How does a binder grip a surface made mostly of loops, where charged side chains, exposed backbone and hydrophobic patches all need different partners? That is the problem posed by this site on a bacterial methyltransferase small domain-containing protein, and the binder facing it is a nanobody of 125 residues. All structures and binding outcomes here are computed predictions, with nothing measured experimentally.

The target, possibly one domain of the full protein: MSAEAGQGYTEDSLFDGALRCWQPRAGYRFSVDAVLLGHFSAPRPGDRILDLGAGCGIVSLILAYRWPEVRITALELQPELADLSRLNAEINGFSDRFSVITGDFGLIREQVAAGSFDWVFCNPPYRNPADGRVSTDAVQALARHELQADLPAVARAAAFALRNRGRAVFIYPASRLPGLIFTMKNHGLEPKRLQSIHSYPGGEGKLVLLEAVKGGGVEMKLLPPFSIYQEAGGVYTPAMATRYRK

The starting nanobody: EVQLVESGGGLVQPGGSLRLSCAASRFVFSNYYMYWVRQAPGKGLEWVSEIEQDGGSTKYPDSVKGRFTISRDNAKNTLYLQMNSLRPEDTAVYYCAAADPLSFLLLEGGEFEWRGQGTLVTVSS

Backbone model:
Amino acid sequence: MSAEAGQGYTEDSLFDGALRCWQPRAGYRFSVDAVLLGHFSAPRPGDRILDLGAGCGIVSLILAYRWPEVRITALELQPELADLSRLNAEINGFSDRFSVITGDFGLIREQVAAGSFDWVFCNPPYRNPADGRVSTDAVQALARHELQADLPAVARAAAFALRNRGRAVFIYPASRLPGLIFTMKNHGLEPKRLQSIHSYPGGEGKLVLLEAVKGGGVEMKLLPPFSIYQEAGGVYTPAMATRYRK
Amino acid sequence: EVQLVESGGGLVQPGGSLRLSCAASRFVFSNYYMYWVRQAPGKGLEWVSEIEQDGGSTKYPDSVKGRFTISRDNAKNTLYLQMNSLRPEDTAVYYCAAADPLSFLLLEGGEFEWRGQGTLVTVSS
Repeated sequence: MSAEAGQGYTEDSLFDGALRCWQPRAGYRFSVDAVLLGHFSAPRPGDRILDLGAGCGIVSLILAYRWPEVRITALELQPELADLSRLNAEINGFSDRFSVITGDFGLIREQVAAGSFDWVFCNPPYRNPADGRVSTDAVQALARHELQADLPAVARAAAFALRNRGRAVFIYPASRLPGLIFTMKNHGLEPKRLQSIHSYPGGEGKLVLLEAVKGGGVEMKLLPPFSIYQEAGGVYTPAMATRYRK
Repeated sequence: EVQLVESGGGLVQPGGSLRLSCAASRFVFSNYYMYWVRQAPGKGLEWVSEIEQDGGSTKYPDSVKGRFTISRDNAKNTLYLQMNSLRPEDTAVYYCAAADPLSFLLLEGGEFEWRGQGTLVTVSS
């Protein structure tokens, strides 16, 4: 595997090298959004976690690293990424509690049992392939086609997979927050924790993190805003920096 | 204030090569996705190349793929564009540009928070 690092894959690391993650050199690659998502919620020992559209498995890897007693199922449509997620689970020693399904979450009923998860995590693609002006990558357009086009399908899959009172956690563009909330509520996923993500303090929110509860009643906490950098062009905030270290 | 200063432009014959440089200062260069973009006379801004923070991924549109190579040296805060097999249609002002990770994820087309003043490349016999 290390021989492939210079040809088609990179090996990245988190937590001062304690977590290793192989990903494609080109095409879909994880970024700060996956790191933020993997730190937003706190599962309990023994919790069963479903990662919808897992890619190389980075959100699942962060959760497995941070919470040694959780059990993870990663669902990924693309066979190459699903195989890479399996490799990443193996090289980090998580194989006994980290399984990967190559599959389409639009067919979730054929892939997992109803109500069998305590948590669902999803980092859906946000890019509009039809925009085409900055980055049109045919591989990227194909890889996340279902997630890009159909937030209701994500909500349906999450609602199906979650036990009653289970939690769904999303990261999503702040500009589309009304649609996210509307769709989650229409599928019985009640928003409970919301945090806006900013490049800098005082800047416009760019992303949101949302945790919702299946069958939950109304009531939401709006958490303090989270900034990645201390200022434009600056270093990470202490909060952001700790998400990469042990 | 972020500063991006391009250099290395000039006049070159078709089939020739040029290497552009961009000196970056007053920001943490290694935290940013970097770009080359160009503007031909009378045209809009066209994306030419993208490079990830540590150089792990590079991307090119079909118009330059195989001819142009983006690279970065984070120790020197410098971005490069090697341009080979140049064609008359590559004639443009070339700009170095930066995007933070959130701006990259949202892919707000054609708009960069920071862009240099540009360096002119003319490909002509």

Residues are numbered sequentially along each chain, without an antibody numbering scheme. Each round makes its changes to the running best, initially the starting nanobody.

Problem: Does N31V, in CDR1, damage the interface with the target?

Solution: Yes, predicted binding suffers, and the change is dropped. The binder's Asn31 rests against target Tyr229 and hydrogen-bonds to it through its own backbone. With valine, the nanobody cannot be placed reliably, so the cause is uncertain; a branched, nonpolar residue may suit this loop poorly.

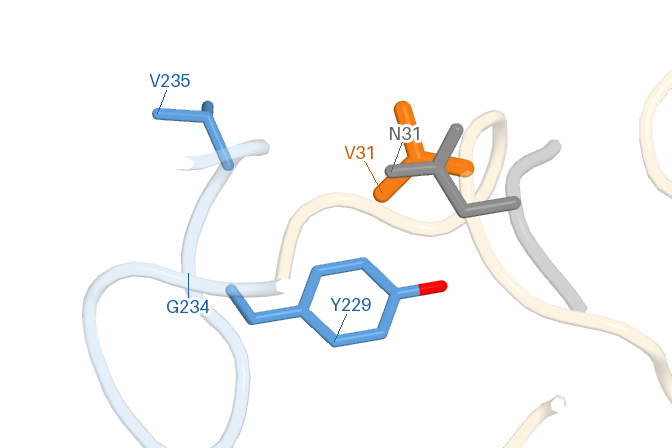
N31V beside target Tyr229, Gly234 and Val235, with the old side chain gray, the new one orange and target residues blue. Here and below, any dashes link polar atoms that lie close in one sampled model; only those that persist from model to model count as bonds in the text.

Problem: Does V28I, also in CDR1, improve recognition of the target?

Solution: No, predicted recognition is about the same, so Val28 stays. Both residues make a backbone-to-backbone hydrogen bond with target Gly233 and lie against Gly234 and Val235. The extra carbon seems tolerated, although the pose shifts and the binder's framework Trp47 loses contact with target Val134.

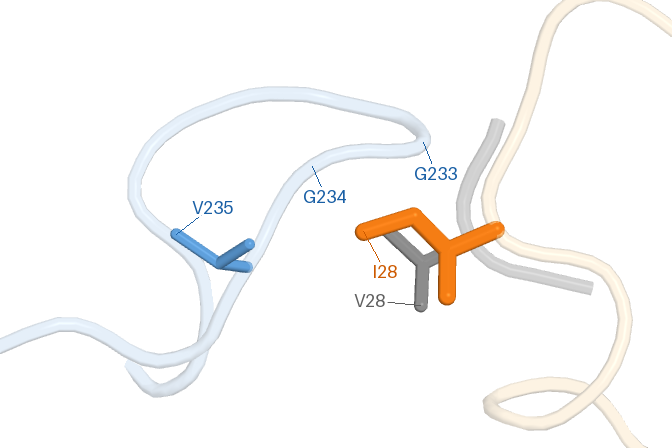
V28I with target Gly233, Gly234 and Val235.

Problem: Does F104R, in CDR3, leave binding unchanged?

Solution: No, predicted binding goes up, and F104R is carried forward. The binder's Phe104 has no consistent partner, whereas arginine meets target Ala130. The nanobody shifts, and its Leu105 leaves target Ser31. The gain may come from the new contact or from replacing an unpartnered hydrophobic ring with a polar group.

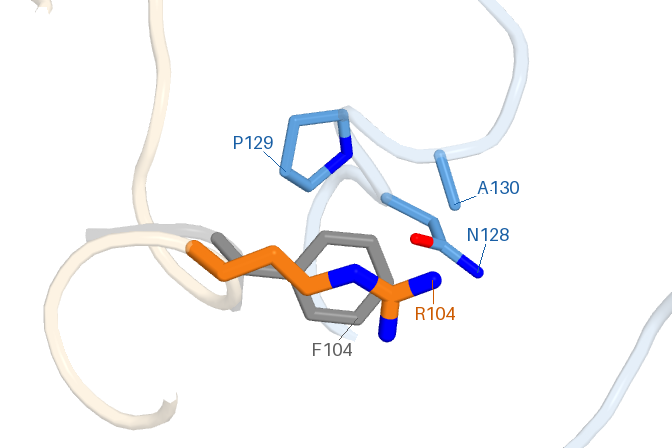
F104R near target Asn128, Pro129 and Ala130.

Problem: Would swapping the running best for its P101A variant improve our hit?

Solution: Yes, an improvement is predicted, and P101A is kept. In CDR3, Pro101 touches target Val32 and Tyr229. Alanine retains the Val32 contact and forms a backbone hydrogen bond to Tyr229, while the binder's Asn31 loses its own. Unlike proline, alanine has a backbone NH and no constraining ring, either of which could help the loop settle.

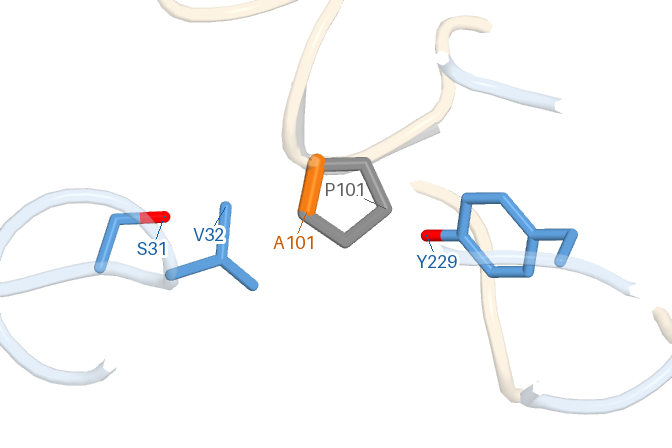
P101A among target Ser31, Val32 and Tyr229.

Problem: Can you tell whether L102F, in CDR3, harms the interface?

Solution: Yes, modelled binding suffers badly, so Leu102 stays. This leucine nestles among target Ile197, His198, Ser199, Lys206, Leu207 and Ile228. Phenylalanine keeps those neighbours and adds Val32, but binder Asp100 loses its hydrogen bond to target Ser199, and binder Asn31 and Ala101 lose their respective packing and hydrogen bond with target Tyr229. The larger ring probably pushes the surrounding interface out of place.

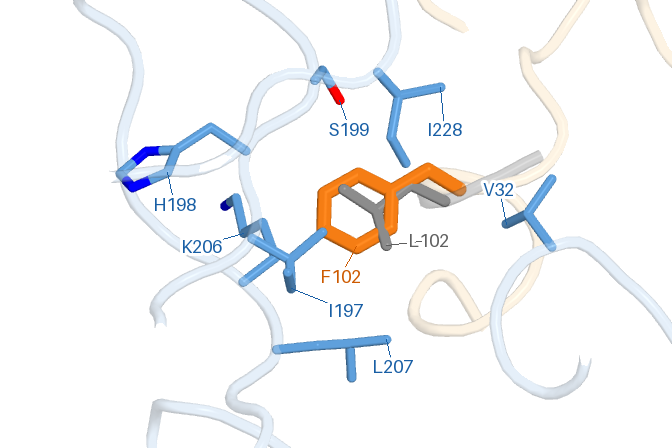
L102F with target residues including Val32, Ile197, Ser199, Leu207 and Ile228.

Problem: Do G56D in CDR2 and E113D in CDR3 together confer better recognition?

Solution: Yes, predicted recognition improves, and both join the running best. The binder's Asp56 keeps glycine's backbone hydrogen bond to target Arg25 and adds packing against Thr10. Binder position 113 goes from grazing target Tyr200 and Ala232 to grazing Lys206. The pose shifts, and like charges end up close: binder Asp56 near target Asp12, and binder Glu108 near target Asp131. Neither change can be credited alone.

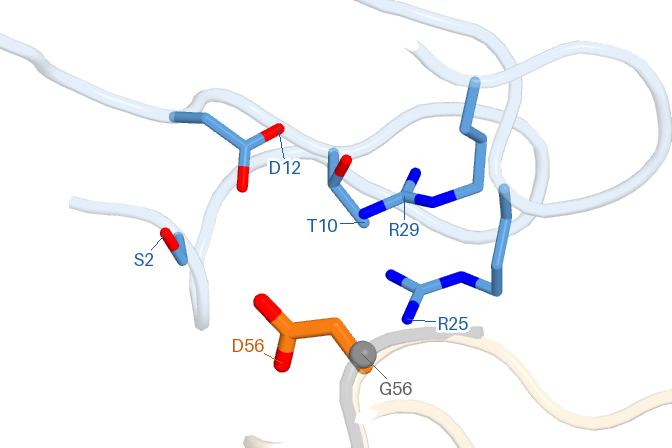
G56D near target Thr10, Asp12, Arg25 and Arg29.

Problem: Is binding the same after L105P, in CDR3?

Solution: No, computed binding falls sharply, and the change is discarded. The binder's Leu105 lies against target Asp33, while proline only brushes Tyr126 and Arg127. The nanobody moves, and its Ala101 loses the hydrogen bond to target Tyr229. Proline plausibly both removes useful packing and distorts the loop.

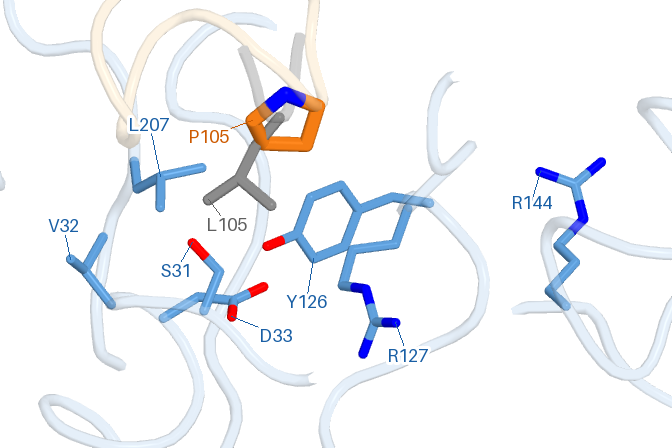
L105P with target residues including Asp33, Tyr126 and Arg127.

Problem: Would the R104S variant make a better hit than the running best?

Solution: No, it is predicted to be a lateral change, so Arg104 stays. By now this CDR3 arginine sits near the like charge of target Arg127. Serine removes that pairing and makes a backbone hydrogen bond to target Arg133, without net benefit. The earlier gain may therefore owe more to losing phenylalanine than to acquiring arginine.

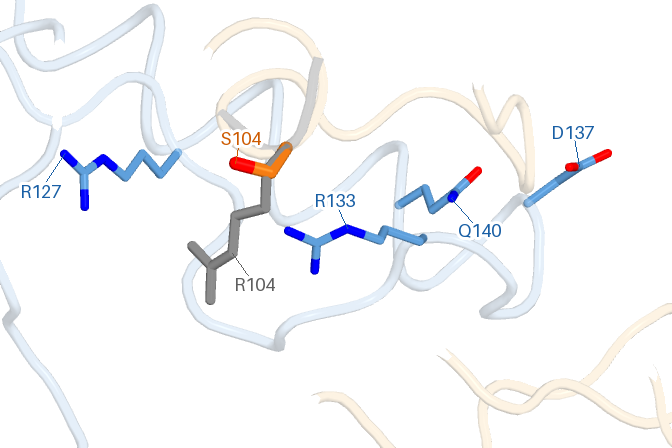
R104S near target Arg127, Arg133, Asp137 and Gln140.

Problem: Does D56H, in CDR2, weaken the interface?

Solution: No, binding is expected to hold, and the running best keeps Asp56. Histidine preserves the backbone hydrogen bond to target Arg25, while shedding both the Thr10 packing and the like-charge pairing with Asp12. Binder Arg104 also parts from target Arg127. These effects may cancel, and an acid appears unnecessary here.

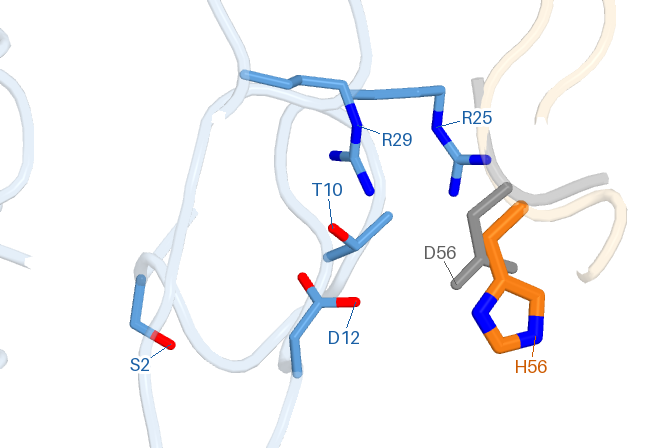
D56H beside target Thr10, Asp12, Arg25 and Arg29.

Problem: Does S57Q, in CDR2, help the nanobody recognize its target?

Solution: No, predicted recognition worsens, so Ser57 stays. Serine hydrogen-bonds to the backbone of target Arg25 and touches Arg29. Glutamine touches both but lacks the bond, and binder Glu52 and Asp56 lose their packing against target Arg29 and Thr10, respectively. A short hydroxyl side chain seems to fit this spacing better than a long amide.

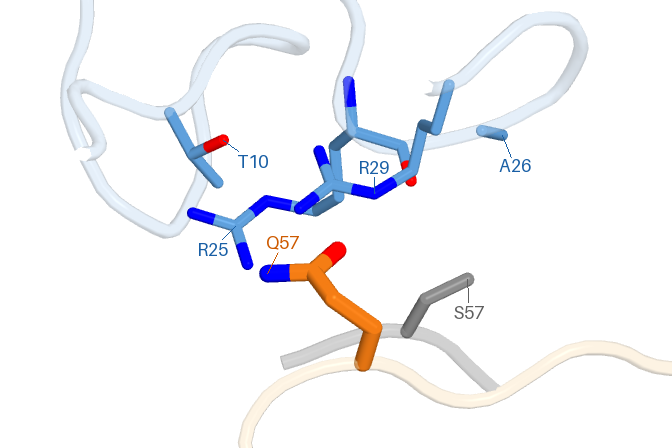
S57Q with target Thr10, Arg25, Ala26 and Arg29.

Problem: Does R104H leave binding where it is?

Solution: Yes, predicted binding is essentially unchanged, and Arg104 remains in CDR3. Histidine avoids the like-charge pairing with target Arg127 but finds no lasting partner. Target Ser31 gains a hydrogen bond from binder Tyr33 and packing from binder Leu105, with no evident reward. Position 104 appears to accept quite different polar residues.

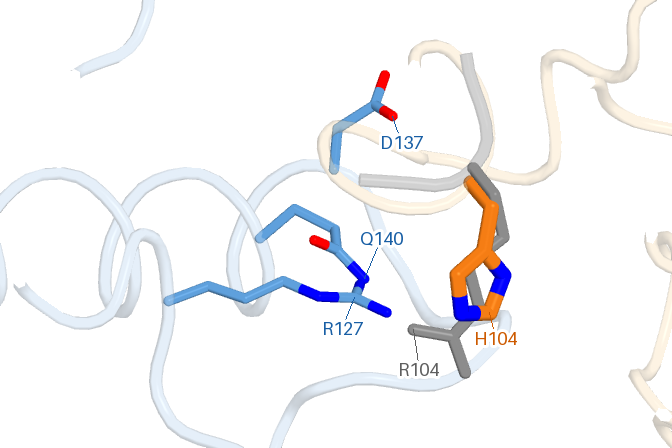
R104H near target Arg127, Asp137 and Gln140.

Problem: Would adopting Y35R, in CDR1, improve our hit?

Solution: No, it is a large predicted setback, and Tyr35 stays. The tyrosine has no regular contact with the target, and the variant has no trustworthy modelled placement, so contacts cannot explain the loss. The ring may support the nanobody's own structure in a way that arginine cannot.

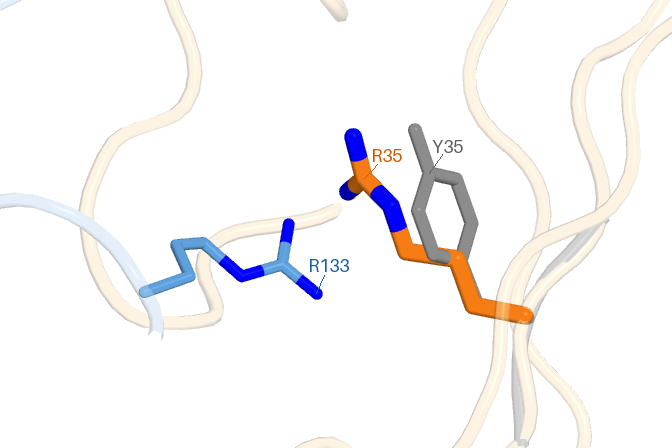
Y35R laid onto the earlier design's pose, with target Arg133.

Problem: Can you tell whether D100S, in CDR3, damages the interface?

Solution: Yes, predicted binding suffers greatly, so Asp100 is retained. Aspartate hydrogen-bonds to target Ser199 and leans on Tyr229; serine keeps only the latter contact. Binder Asn31 also loses its hold on target Tyr229 and Gly234, and binder Leu102 leaves target Ile197, although binder Leu105 gains target Ser31. The carboxylate probably helps align both loops through a bond that the shorter serine fails to make.

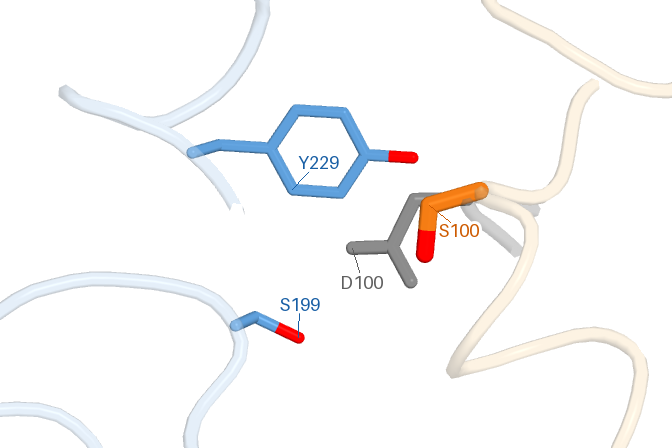
D100S beside target Ser199 and Tyr229.

Problem: Do S57Y in CDR2 and L107Q in CDR3 together improve recognition?

Solution: No, computed recognition worsens, and neither is kept. Tyrosine lies against target Arg25 and Arg29 without serine's hydrogen bond, and binder Glu52 again loses its Arg29 packing. Binder position 107 gives up a faint contact with target Arg127. In CDR1, Tyr32 takes over from Asn31 at target Tyr229 and Gly234. The resemblance to S57Q points toward position 57, but the two changes are not separated.

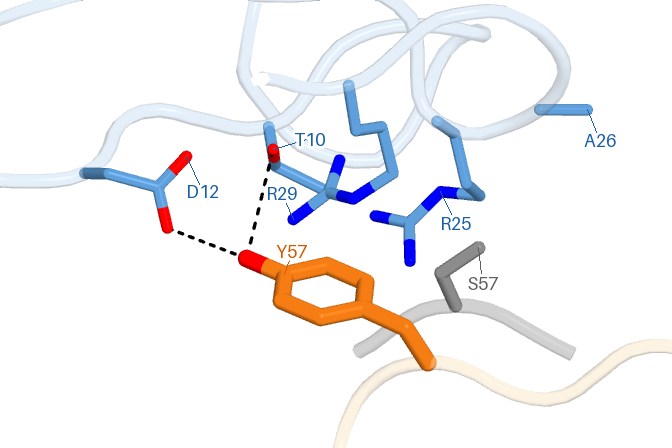
S57Y near target Thr10, Asp12, Arg25, Ala26 and Arg29.

Problem: Is binding unaffected by K59S, in CDR2?

Solution: Yes, predicted binding is about the same, and Lys59 stays. Lysine hydrogen-bonds to the backbone of target Gly27, whereas serine merely skims Val134. Binder Glu108 also moves away from target Asp131. The bond may be worth little, or reduced repulsion may offset its loss.

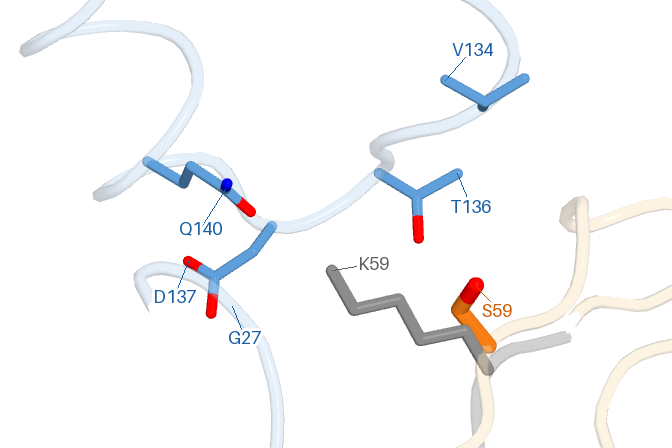
K59S with target residues including Gly27, Val134 and Thr136.

The best design overall carries G56D, P101A, F104R and E113D. It is predicted to bind far better than the starting nanobody, with moderate confidence in the modelled interface.

Its sequence: EVQLVESGGGLVQPGGSLRLSCAASRFVFSNYYMYWVRQAPGKGLEWVSEIEQDGDSTKYPDSVKGRFTISRDNAKNTLYLQMNSLRPEDTAVYYCAAADALSRLLLEGGEFDWRGQGTLVTVSS

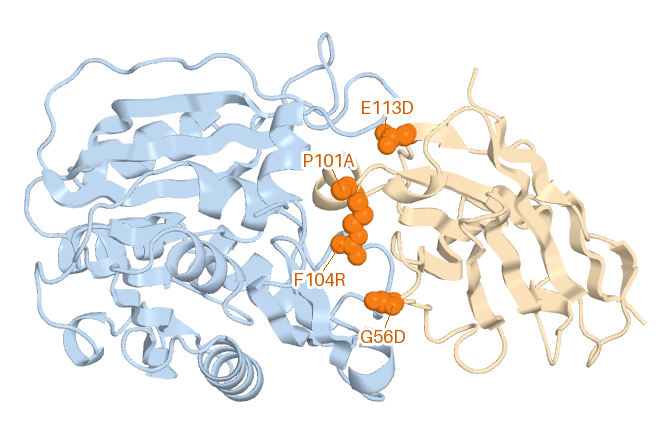
The final complex, with the target pale blue, the binder pale orange and side chains that differ from the start as orange spheres.

The predictions favor a binder anchored by a closely fitted CDR3. They prefer aspartate at binder position 100 to bond with target Ser199, and alanine over proline at 101, beside target Val32 and Tyr229. Leucine suits position 102, in the pocket around target Ile197, Leu207 and Ile228, and also 105, against target Asp33. Binder Leu106 adds packing against target Tyr126, Pro173, Lys206 and Leu207, though no round tests it.

Around that core, the predictions favor keeping CDR1 Asn31 against target Tyr229 and Gly234, with valine or isoleucine at binder position 28 pairing through its backbone with target Gly233. In CDR2 they favor the small Ser57 bonded to the backbone of target Arg25, alongside an untested salt bridge from binder Glu52 to target Arg29. There is more freedom at binder position 104, which accepts arginine, serine or histidine, at 56, which accepts aspartate or histidine, and at 59, which accepts lysine or serine.

The predictions argue against valine at binder position 31, arginine in place of Tyr35, long side chains at 57, serine at 100, phenylalanine at 102 and proline at 105. On this surface, they favor preserving the fit of neighbouring residues over simply adding contacts.